# A nanobody against a Sphingomonas DUF3617 protein

Our target is a DUF3617 family protein from Sphingomonas: MTGRVRYAFLGVALTAAAPATLLSQIAPGLWEFSGPRNAPVRRVCLREPEVLARVEHQRRNCTQSIVRNDSITAIVDYTCPGAGFGNSKITMLTPRSMRIETQGISGEAPFAYVVQARRIGPCPAH

Our starting binder is a nanobody: QVQLVETGGGLVQAGGSLRLSCATSGFDFSETVTGWYRQAPGKERELVASIFSNGKTYYADSVKGRFTISRDNAKNTISLEMNSLKPDDTAVYYCNINPVTDLGEQNWGQGTQVTVSS

Predicted complex (target, then binder):
């Protein structure tokens, strides 16, 4: 009977996590939108992060295609049947603040502007 | 560095045609919207046509059916084919990718003059 303690060295495989993409870092919550020039500041409860790309068409049924989504830049094309389409370039300034350059067609009129978006807290309770 | 240079303007009789070209560098068409704009003397600059990153196009009502925007990825160019030209099309024509900034300024080149005589 050999009652010896065996030590097994379990190698911990350190897996380098891929850098998180910009769109995956957008947290749900209460977001504040500043701009374009002379527009009042707006607060929107975001439940779905993709709505951030559709600043002009936030309350429409739209489809979107992600053109680019790295850790600091996302570029999104979107189409809203009957309401228009757009292209948005989102730049992450911090995990809670984004600069959004957006242009497209709303109804039959062109739009182009820049907004700043900041997550300011959880969505208000009922 | 983004660069856009307009060429192809000139003098043409009403009903004639011109093809404008915009030489581009420093951006990827698959990520970027490019537009043709024009400004006549005493008027505000207006969007004439756009080509979006997914290839969708937009035309102002005043040019629909007469103008065609296109891009050539191999040549890094955006073109505006202008047919059935009218005196009201007389303007300086510009191409641009960022019509506004958060400072409210746009960086415009010199453009190319189009003059349509009656």
């Amino acid at each position: 009977m050999t009652g010896r303690v065996r030590y097994a060295f379990l190698g911990v495989a350190l897996t380098a996590a891929a850098p998180a993409t910009l769109l995956s870092q957008i947290a749900p919550g209460l977001w504040e939108f500043s701009g374009p020039r002379n527009a009042p500041v707006r607060r929107v409860c975001l439940r779905e992060p993709e709505v951030l790309a559709r600043v002009e068409h936030q309350r429409r049924n739209c489809t979107q295609s992600i053109v680019r989504n790295d850790s600091i830049t996302a570029i999104v094309d979107y189409t809203c049947p009957g309401a228009g389409f757009g292209n948005s370039k989102i730049t992450m300034l911090t995990p809670r603040s984004m600069r959004i350059e957006t242009q497209g067609i709303s109804g039959e009129a062109p739009f182009a502007y820049v907004v700043q978006a900041r997550r300011i807290g959880p969505c208000p309770a009922h | 560095q983004v660069q856009l240079v307009e060429t192809g303007g000139g003098l043409v009789q009403a009903g004639g045609s011109l093809r404008l070209s915009c030489a581009t560098s420093g951006f990827d068409f698959s990520e970027t919207v490019t537009g043709w704009y024009r400004q006549a003397p005493g008027k505000e600059r207006e969007l004439v046509a756009s080509i979006f990153s997914n290839g969708k196009t937009y035309y102002a009502d005043s040019v629909k059916g007469r103008f065609t925007i296109s891009r050539d990825n191999a040549k890094n160019t955006i073109s505006l084919e202008m047919n059935s030209l009218k005196p009201d099309d007389t303007a300086v024509y510009y191409c641009n990718i960022n019509p506004v900034t958060d400072l409210g300024e746009q960086n415009w080149g010199q453009g190319t003059q189009v003059t349509v005589s009656s």

Every structure and every effect on binding here is a computational prediction, not an experimental measurement. Numbering runs sequentially along each chain and follows no antibody scheme.

The site is built mostly from strands. At the start, the binder's CDR2 lays F52 against target F85 and G104, while its S53 and K56 hydrogen bond to polar residues nearby. CDR1 places V33 against target N87 and Q103, and CDR3 rests on target A112 and Y113. We compare each mutant with the parent, meaning the best design so far.

## CDR2 and the polar patch around target D77

We begin with S53→R and N54→W, which together leave the calculation about where it was, so the parent stays. R53 keeps the serine's hydrogen bond to target N87 but trades D77 for Q103. The tryptophan also leaves target D77, spreading over F85, G86, N87 and Q103. The new contacts may simply offset the lost ones.

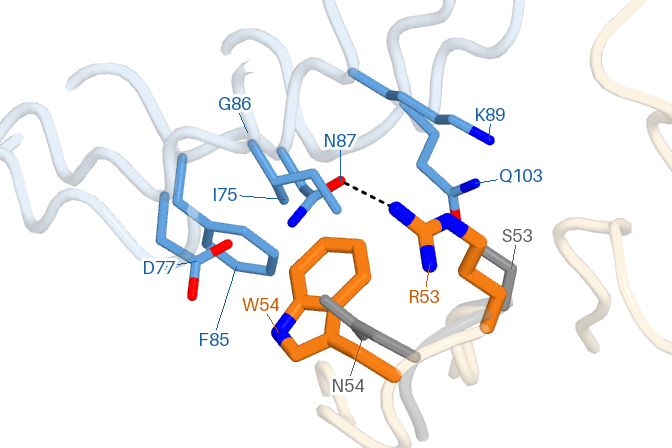
S53→R and N54→W near target D77, F85, N87 and Q103, with the old binder overlaid on the new pose, old side chains gray, new ones orange and target residues blue. Only one of the repeated predictions is pictured each time, with dashes for its possible hydrogen bonds; the text follows the consensus of the predictions, so the two can differ.

N54→K, on its own, underperforms in silico. Like the asparagine, the lysine lies against target D77, adding a backbone hydrogen bond to it and a contact with V67. You might expect a salt bridge, but none appears. The binder also shifts, perhaps into a position that fits less well despite some fresh contacts.

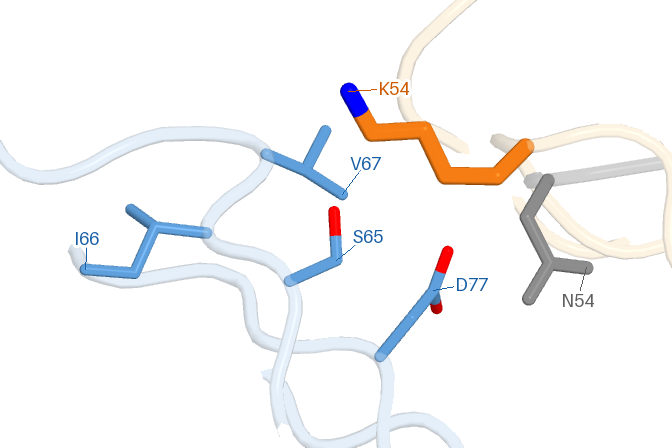
N54→K beside target V67 and D77.

## CDR3 and the rim of the interface

Next come T57→Y and T101→L, and the predicted effect is negative. Binder T57 only grazes target F85, and the tyrosine finds no lasting partner. Position 101 exchanges a faint contact with target V114 for one with R99. Neither larger side chain finds a surface to bury, though we cannot say which is responsible.

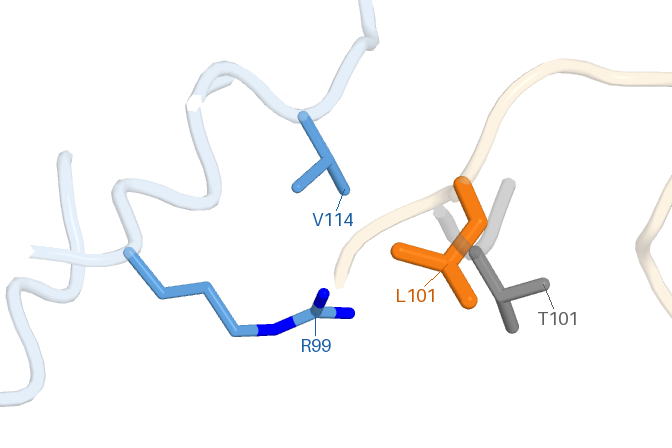
T101→L with target R99 and V114.

P99→D is disfavored by the calculation. The proline rests on target Q103 and A112, whereas the aspartate brings its negative charge close to target E101. The binder moves, and its framework L47 comes off target P110. Repulsion and lost packing are both plausible causes.

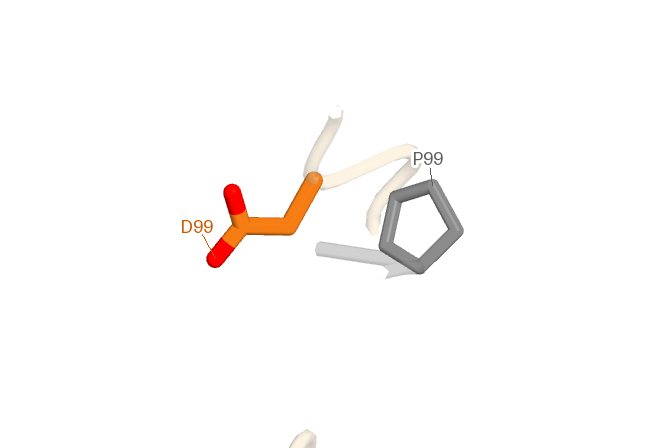
P99→D, with the old binder overlaid on the new pose.

With N98→D and L103→V, the predicted effect is strongly negative. In the parent, these positions just brush target E101 and R37, respectively. The mutant cannot be placed reliably, so we have no new contacts to read. Another acid near target E101 is a suspect, but the valine may contribute.

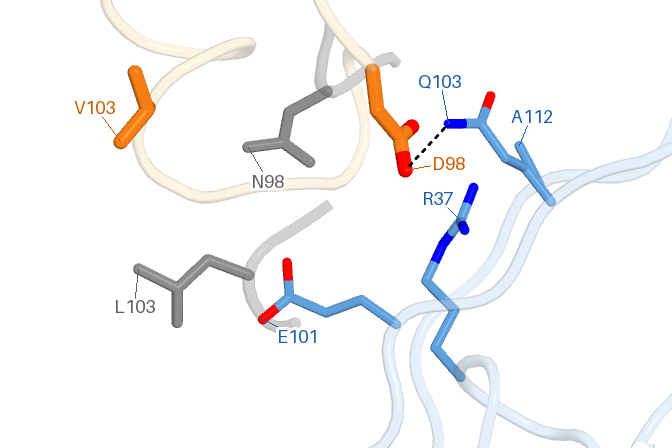
N98→D and L103→V with target R37, E101, Q103 and A112.

S30→M with L103→Y performs about like the parent in silico and is not kept. The methionine gives up the serine's marginal contact with target V67, and the tyrosine skims target R37 just as the leucine does. Neither position seems much engaged in this pose.

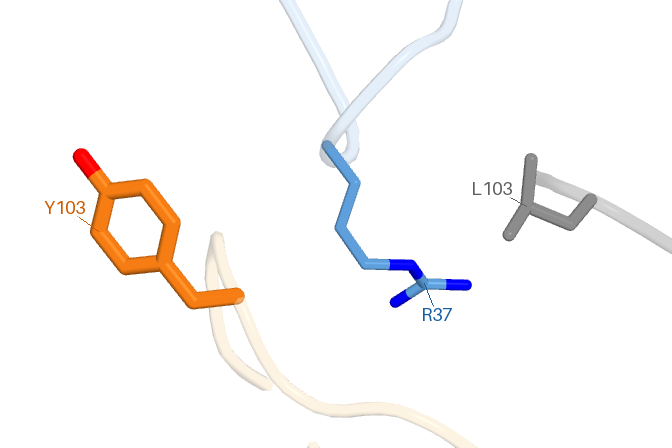
L103→Y near target R37, with the old binder overlaid on the new pose.

Now take G104→I in the binder, which underperforms in silico. The glycine makes fleeting contact with target R37, the isoleucine holds on to nothing, and binder L47 again loses target P110. A branched side chain may restrict a loop shape that glycine allows, although the contacts do not establish that.

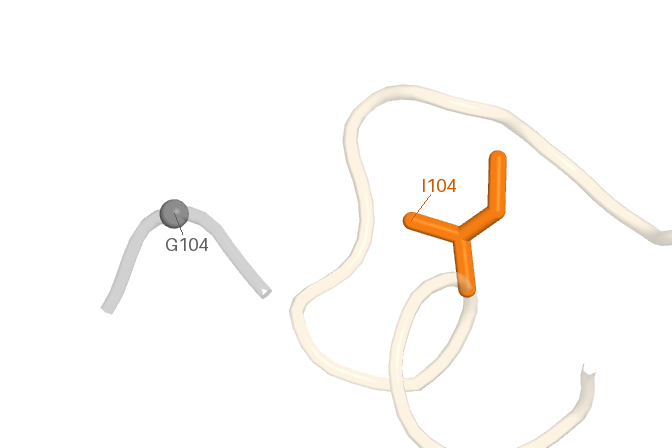
G104→I, with the old binder overlaid on the new pose.

## CDR2 and the surface around target F85

The calculation is indifferent to F52→L with Y58→E, and the parent stays. Leucine covers target F85 and G104 as the phenylalanine does. Position 58 keeps target I105 and exchanges P110 for F85. Apparently this parent can do without the aromatic rings when their replacements still cover the hydrophobic surface.

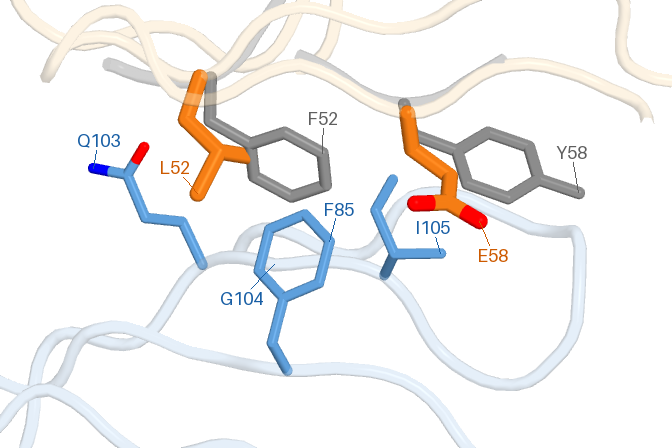
F52→L and Y58→E with target F85, G104 and I105, the old binder overlaid on the new pose.

S53→D with K56→D is heavily disfavored by the calculation. In the parent, S53 hydrogen bonds to target D77 and N87, while K56 bonds to target T79 and leans on F85. The mutant has no dependable docking position. A reasonable inference is that added carboxylates are unwelcome near target D77, and that aspartate is too short to replace the lysine's packing.

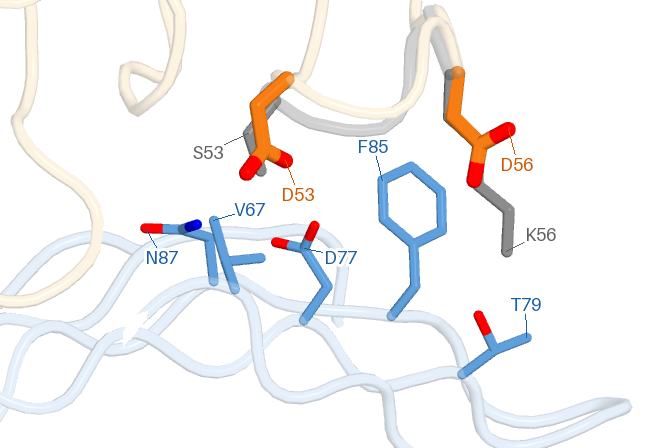
S53→D and K56→D overlaid on the parent's pose, with target D77, T79, F85 and N87.

For K56→Y with Y58→F, the predicted effect is negative. Y56 leaves target T79 and F85 to lie against D77 and hydrogen bond to it. F58 keeps target I105 and swaps P110 for F85. Glutamate makes that same swap in a neutral mutant, which points toward position 56 without isolating it.

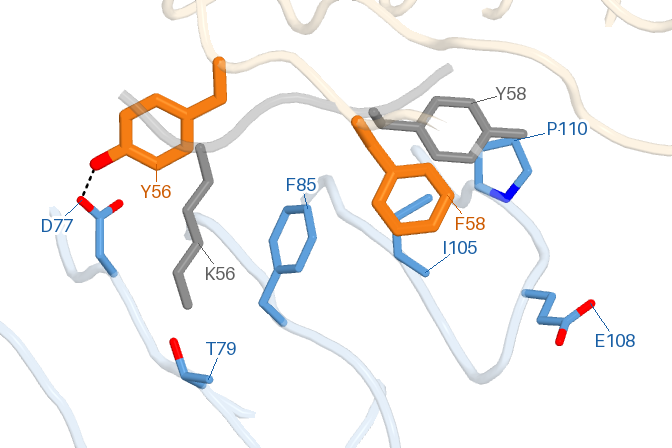
K56→Y and Y58→F among target D77, T79, F85, I105 and P110.

## The CDR3 tip near target R37

S30→N with D102→E outperforms the parent in silico, and both mutations carry forward. Position 30 loses its slight touch on target V67. Where D102 hardly reaches target V114, E102 settles against it, forms a salt bridge with target R99 and pairs its backbone with that of target R37. Binder E105 also gains a salt bridge to R37. Glutamate's extra methylene probably supplies the reach, though neither mutation is tested alone.

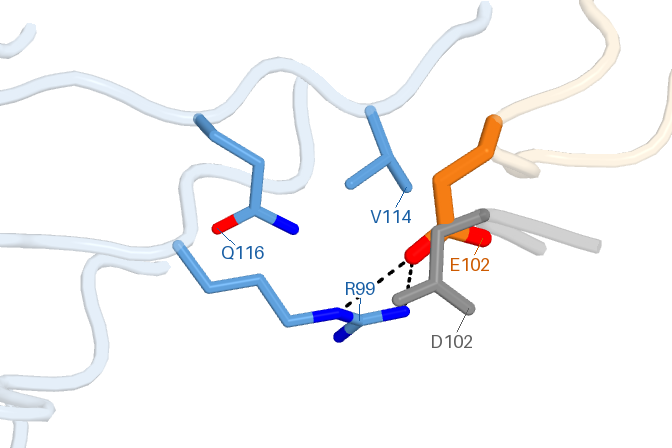
D102→E with target R99, V114 and Q116.

On that background, K56→R with L103→E is favored by the calculation and becomes the parent. Arginine lies on target F85 as lysine does. The glutamate touches target R37 more lightly than the leucine now does, and binder E105 loses its salt bridge there. These contacts do not explain the gain.

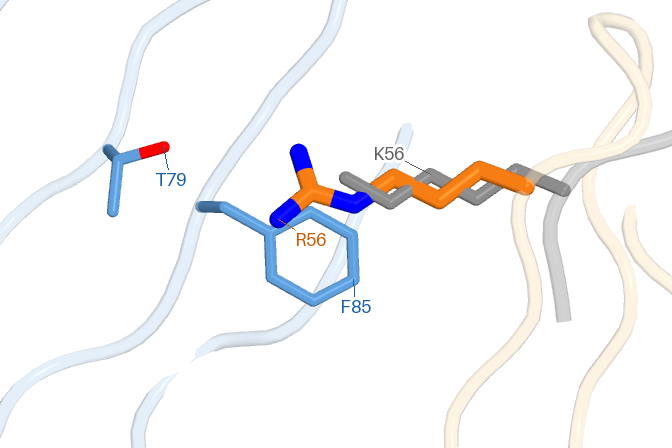
K56→R beside target T79 and F85.

## The central patch at target Q103, P110 and A112

V33→L with Y58→A underperforms by a wide margin in silico. Valine sits against target Q103 and A112, but leucine only skims that region. Alanine retains target I105 and loses F85. Binder S53 also loses its hydrogen bonding to target Q103, and binder D61 approaches the like-charged target E108. Looser packing at both positions may underlie the drop.

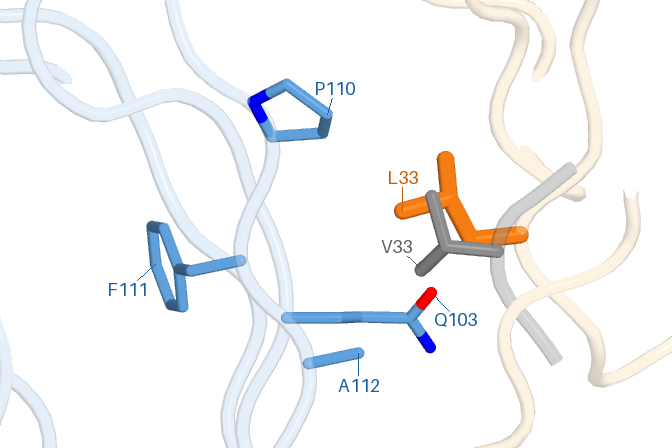
V33→L facing target Q103, P110, F111 and A112.

For N98→I, the predicted effect is positive, and this mutant becomes the parent. The asparagine contacts target A112, while isoleucine spans both A112 and P110, although binder V100 slips off target Q103. Here we can credit a single mutation. Proline and alanine offer nonpolar side chains, which probably suit a hydrocarbon better than an amide.

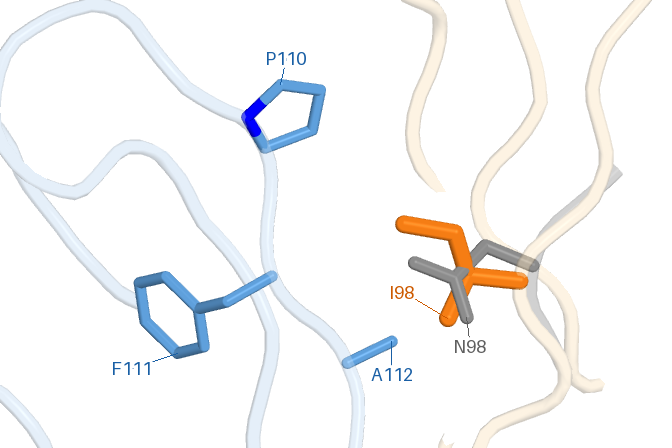
N98→I with target P110, F111 and A112.

## CDR contacts across the target's strands

N54→S with T101→A is strongly disfavored by the calculation. Serine turns a faint contact with target D77 into packing and a backbone hydrogen bond, while position 101 loses its backbone pairing with target V114. The pose shifts, restoring an original salt bridge from binder E31 to target R68, but pulling binder V33 and Y37 off target A112 and P110. Notice that N54→K and P99→D also shift the pose and give position 54 that backbone bond, so it may mark a poorer arrangement.

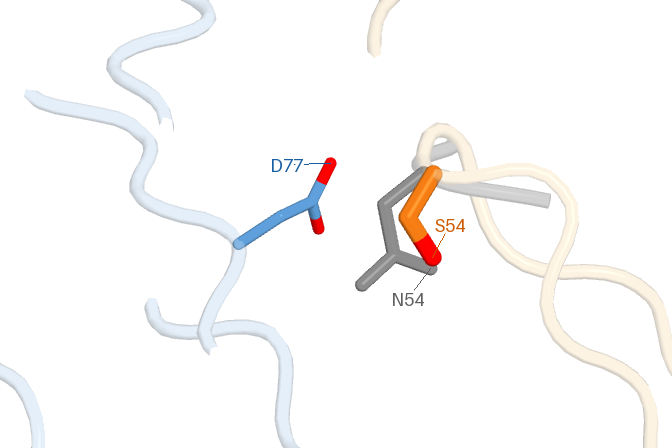
N54→S beside target D77, with the old binder overlaid on the new pose.

F52→W with V100→F has a large negative predicted effect. Tryptophan keeps target F85, Q103 and G104 but loses I105. F100 stays against target E101 and adds A112. The extra bulk may fit poorly, but such modest contact changes hardly account for the size of the loss.

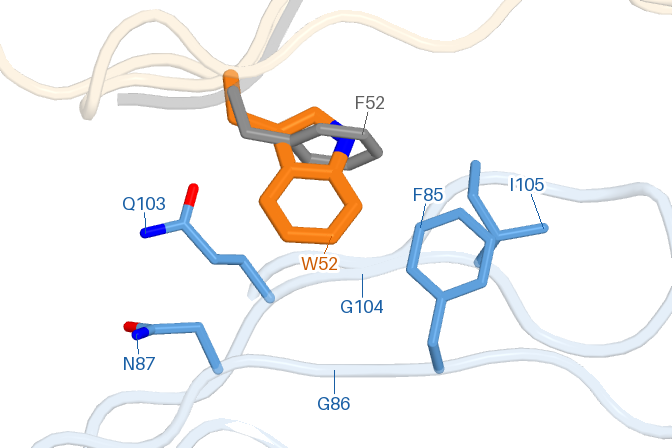
F52→W among target F85, Q103, G104 and I105.

V33→I with P99→L underperforms badly in silico. Position 33 still contacts target Q103 and A112, and position 99 still only grazes A112. Binder N54 and R56 even gain hydrogen bonds to target D77 and T79. The contacts leave this unexplained, though crowding at 33 or losing proline's rigidity could matter.

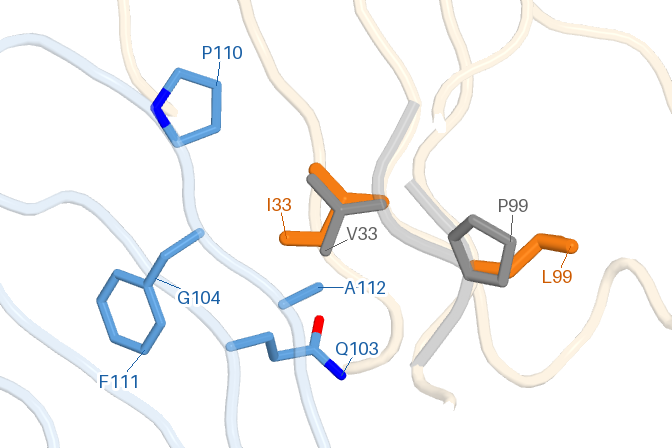
V33→I and P99→L with target Q103, P110 and A112.

F52→H with G104→L is sharply disfavored by the calculation. In the parent, F52 covers target F85, Q103, G104 and I105, while binder G104 lightly touches target A112 and Y113. No trustworthy pose emerges for the mutant. A more polar ring on the hydrophobic patch could be responsible, as could replacing the CDR3 glycine.

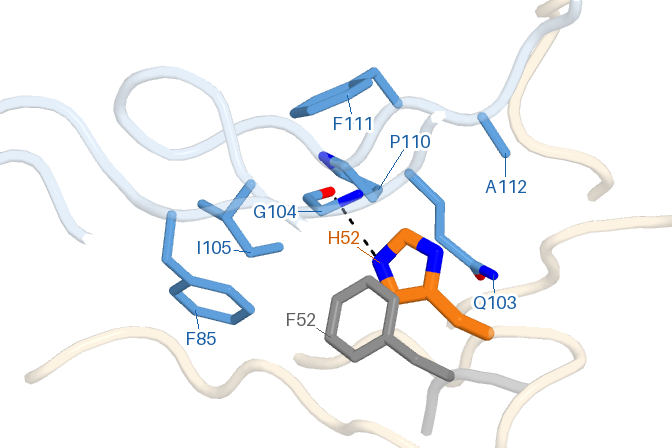
F52→H with target F85, Q103, G104 and I105.

## The interface as a whole

The best design carries S30→N, K56→R, N98→I, D102→E and L103→E. It far outperforms the start in silico, and its interface is predicted with confidence.

Here is its sequence: QVQLVETGGGLVQAGGSLRLSCATSGFDFNETVTGWYRQAPGKERELVASIFSNGRTYYADSVKGRFTISRDNAKNTISLEMNSLKPDDTAVYYCNIIPVTEEGEQNWGQGTQVTVSS

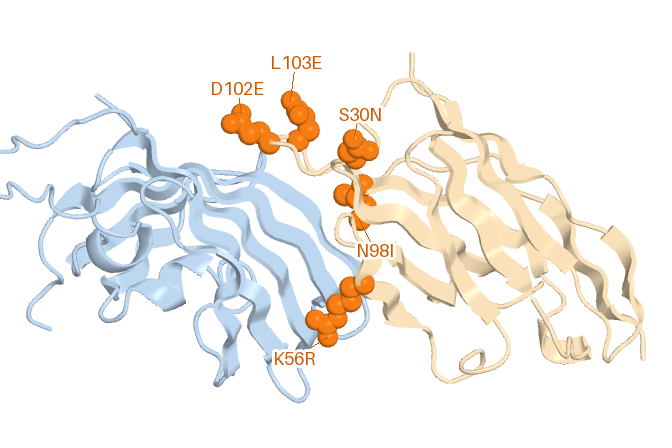
The final complex, with the target pale blue, the binder pale orange and side chains that differ from the start as orange spheres.

So what does this target want? The predictions favor close-fitting cover over its F85, I105, P110 and A112. Binder F52, R56 and Y58 share the F85 side, V33 and I98 meet A112, and framework Y37 and L47 join I98 on P110. A nonpolar side chain at 98 is the best-isolated lesson. Position 52 appears to suit phenylalanine or leucine, 33 a compact valine, and 56 a long basic residue.

Around that patch, the predictions favor hydrogen bonding. Binder S53 bonds to target Q103, and binder T101 and E102 pair their backbones with target V114 and R37. The longer acid seems preferable at 102, although in the final model it bonds to target Q116 and the salt bridge to R99 is no longer seen.

The predictions argue against adding aspartates near target D77 or E101, even though binder E31 is tolerated near the latter. They also disfavor mutants that enlarge binder V33, put tryptophan or histidine at 52, or replace binder P99, T101 or G104. Most of those warnings come from paired mutations, so the blame on any one position remains provisional.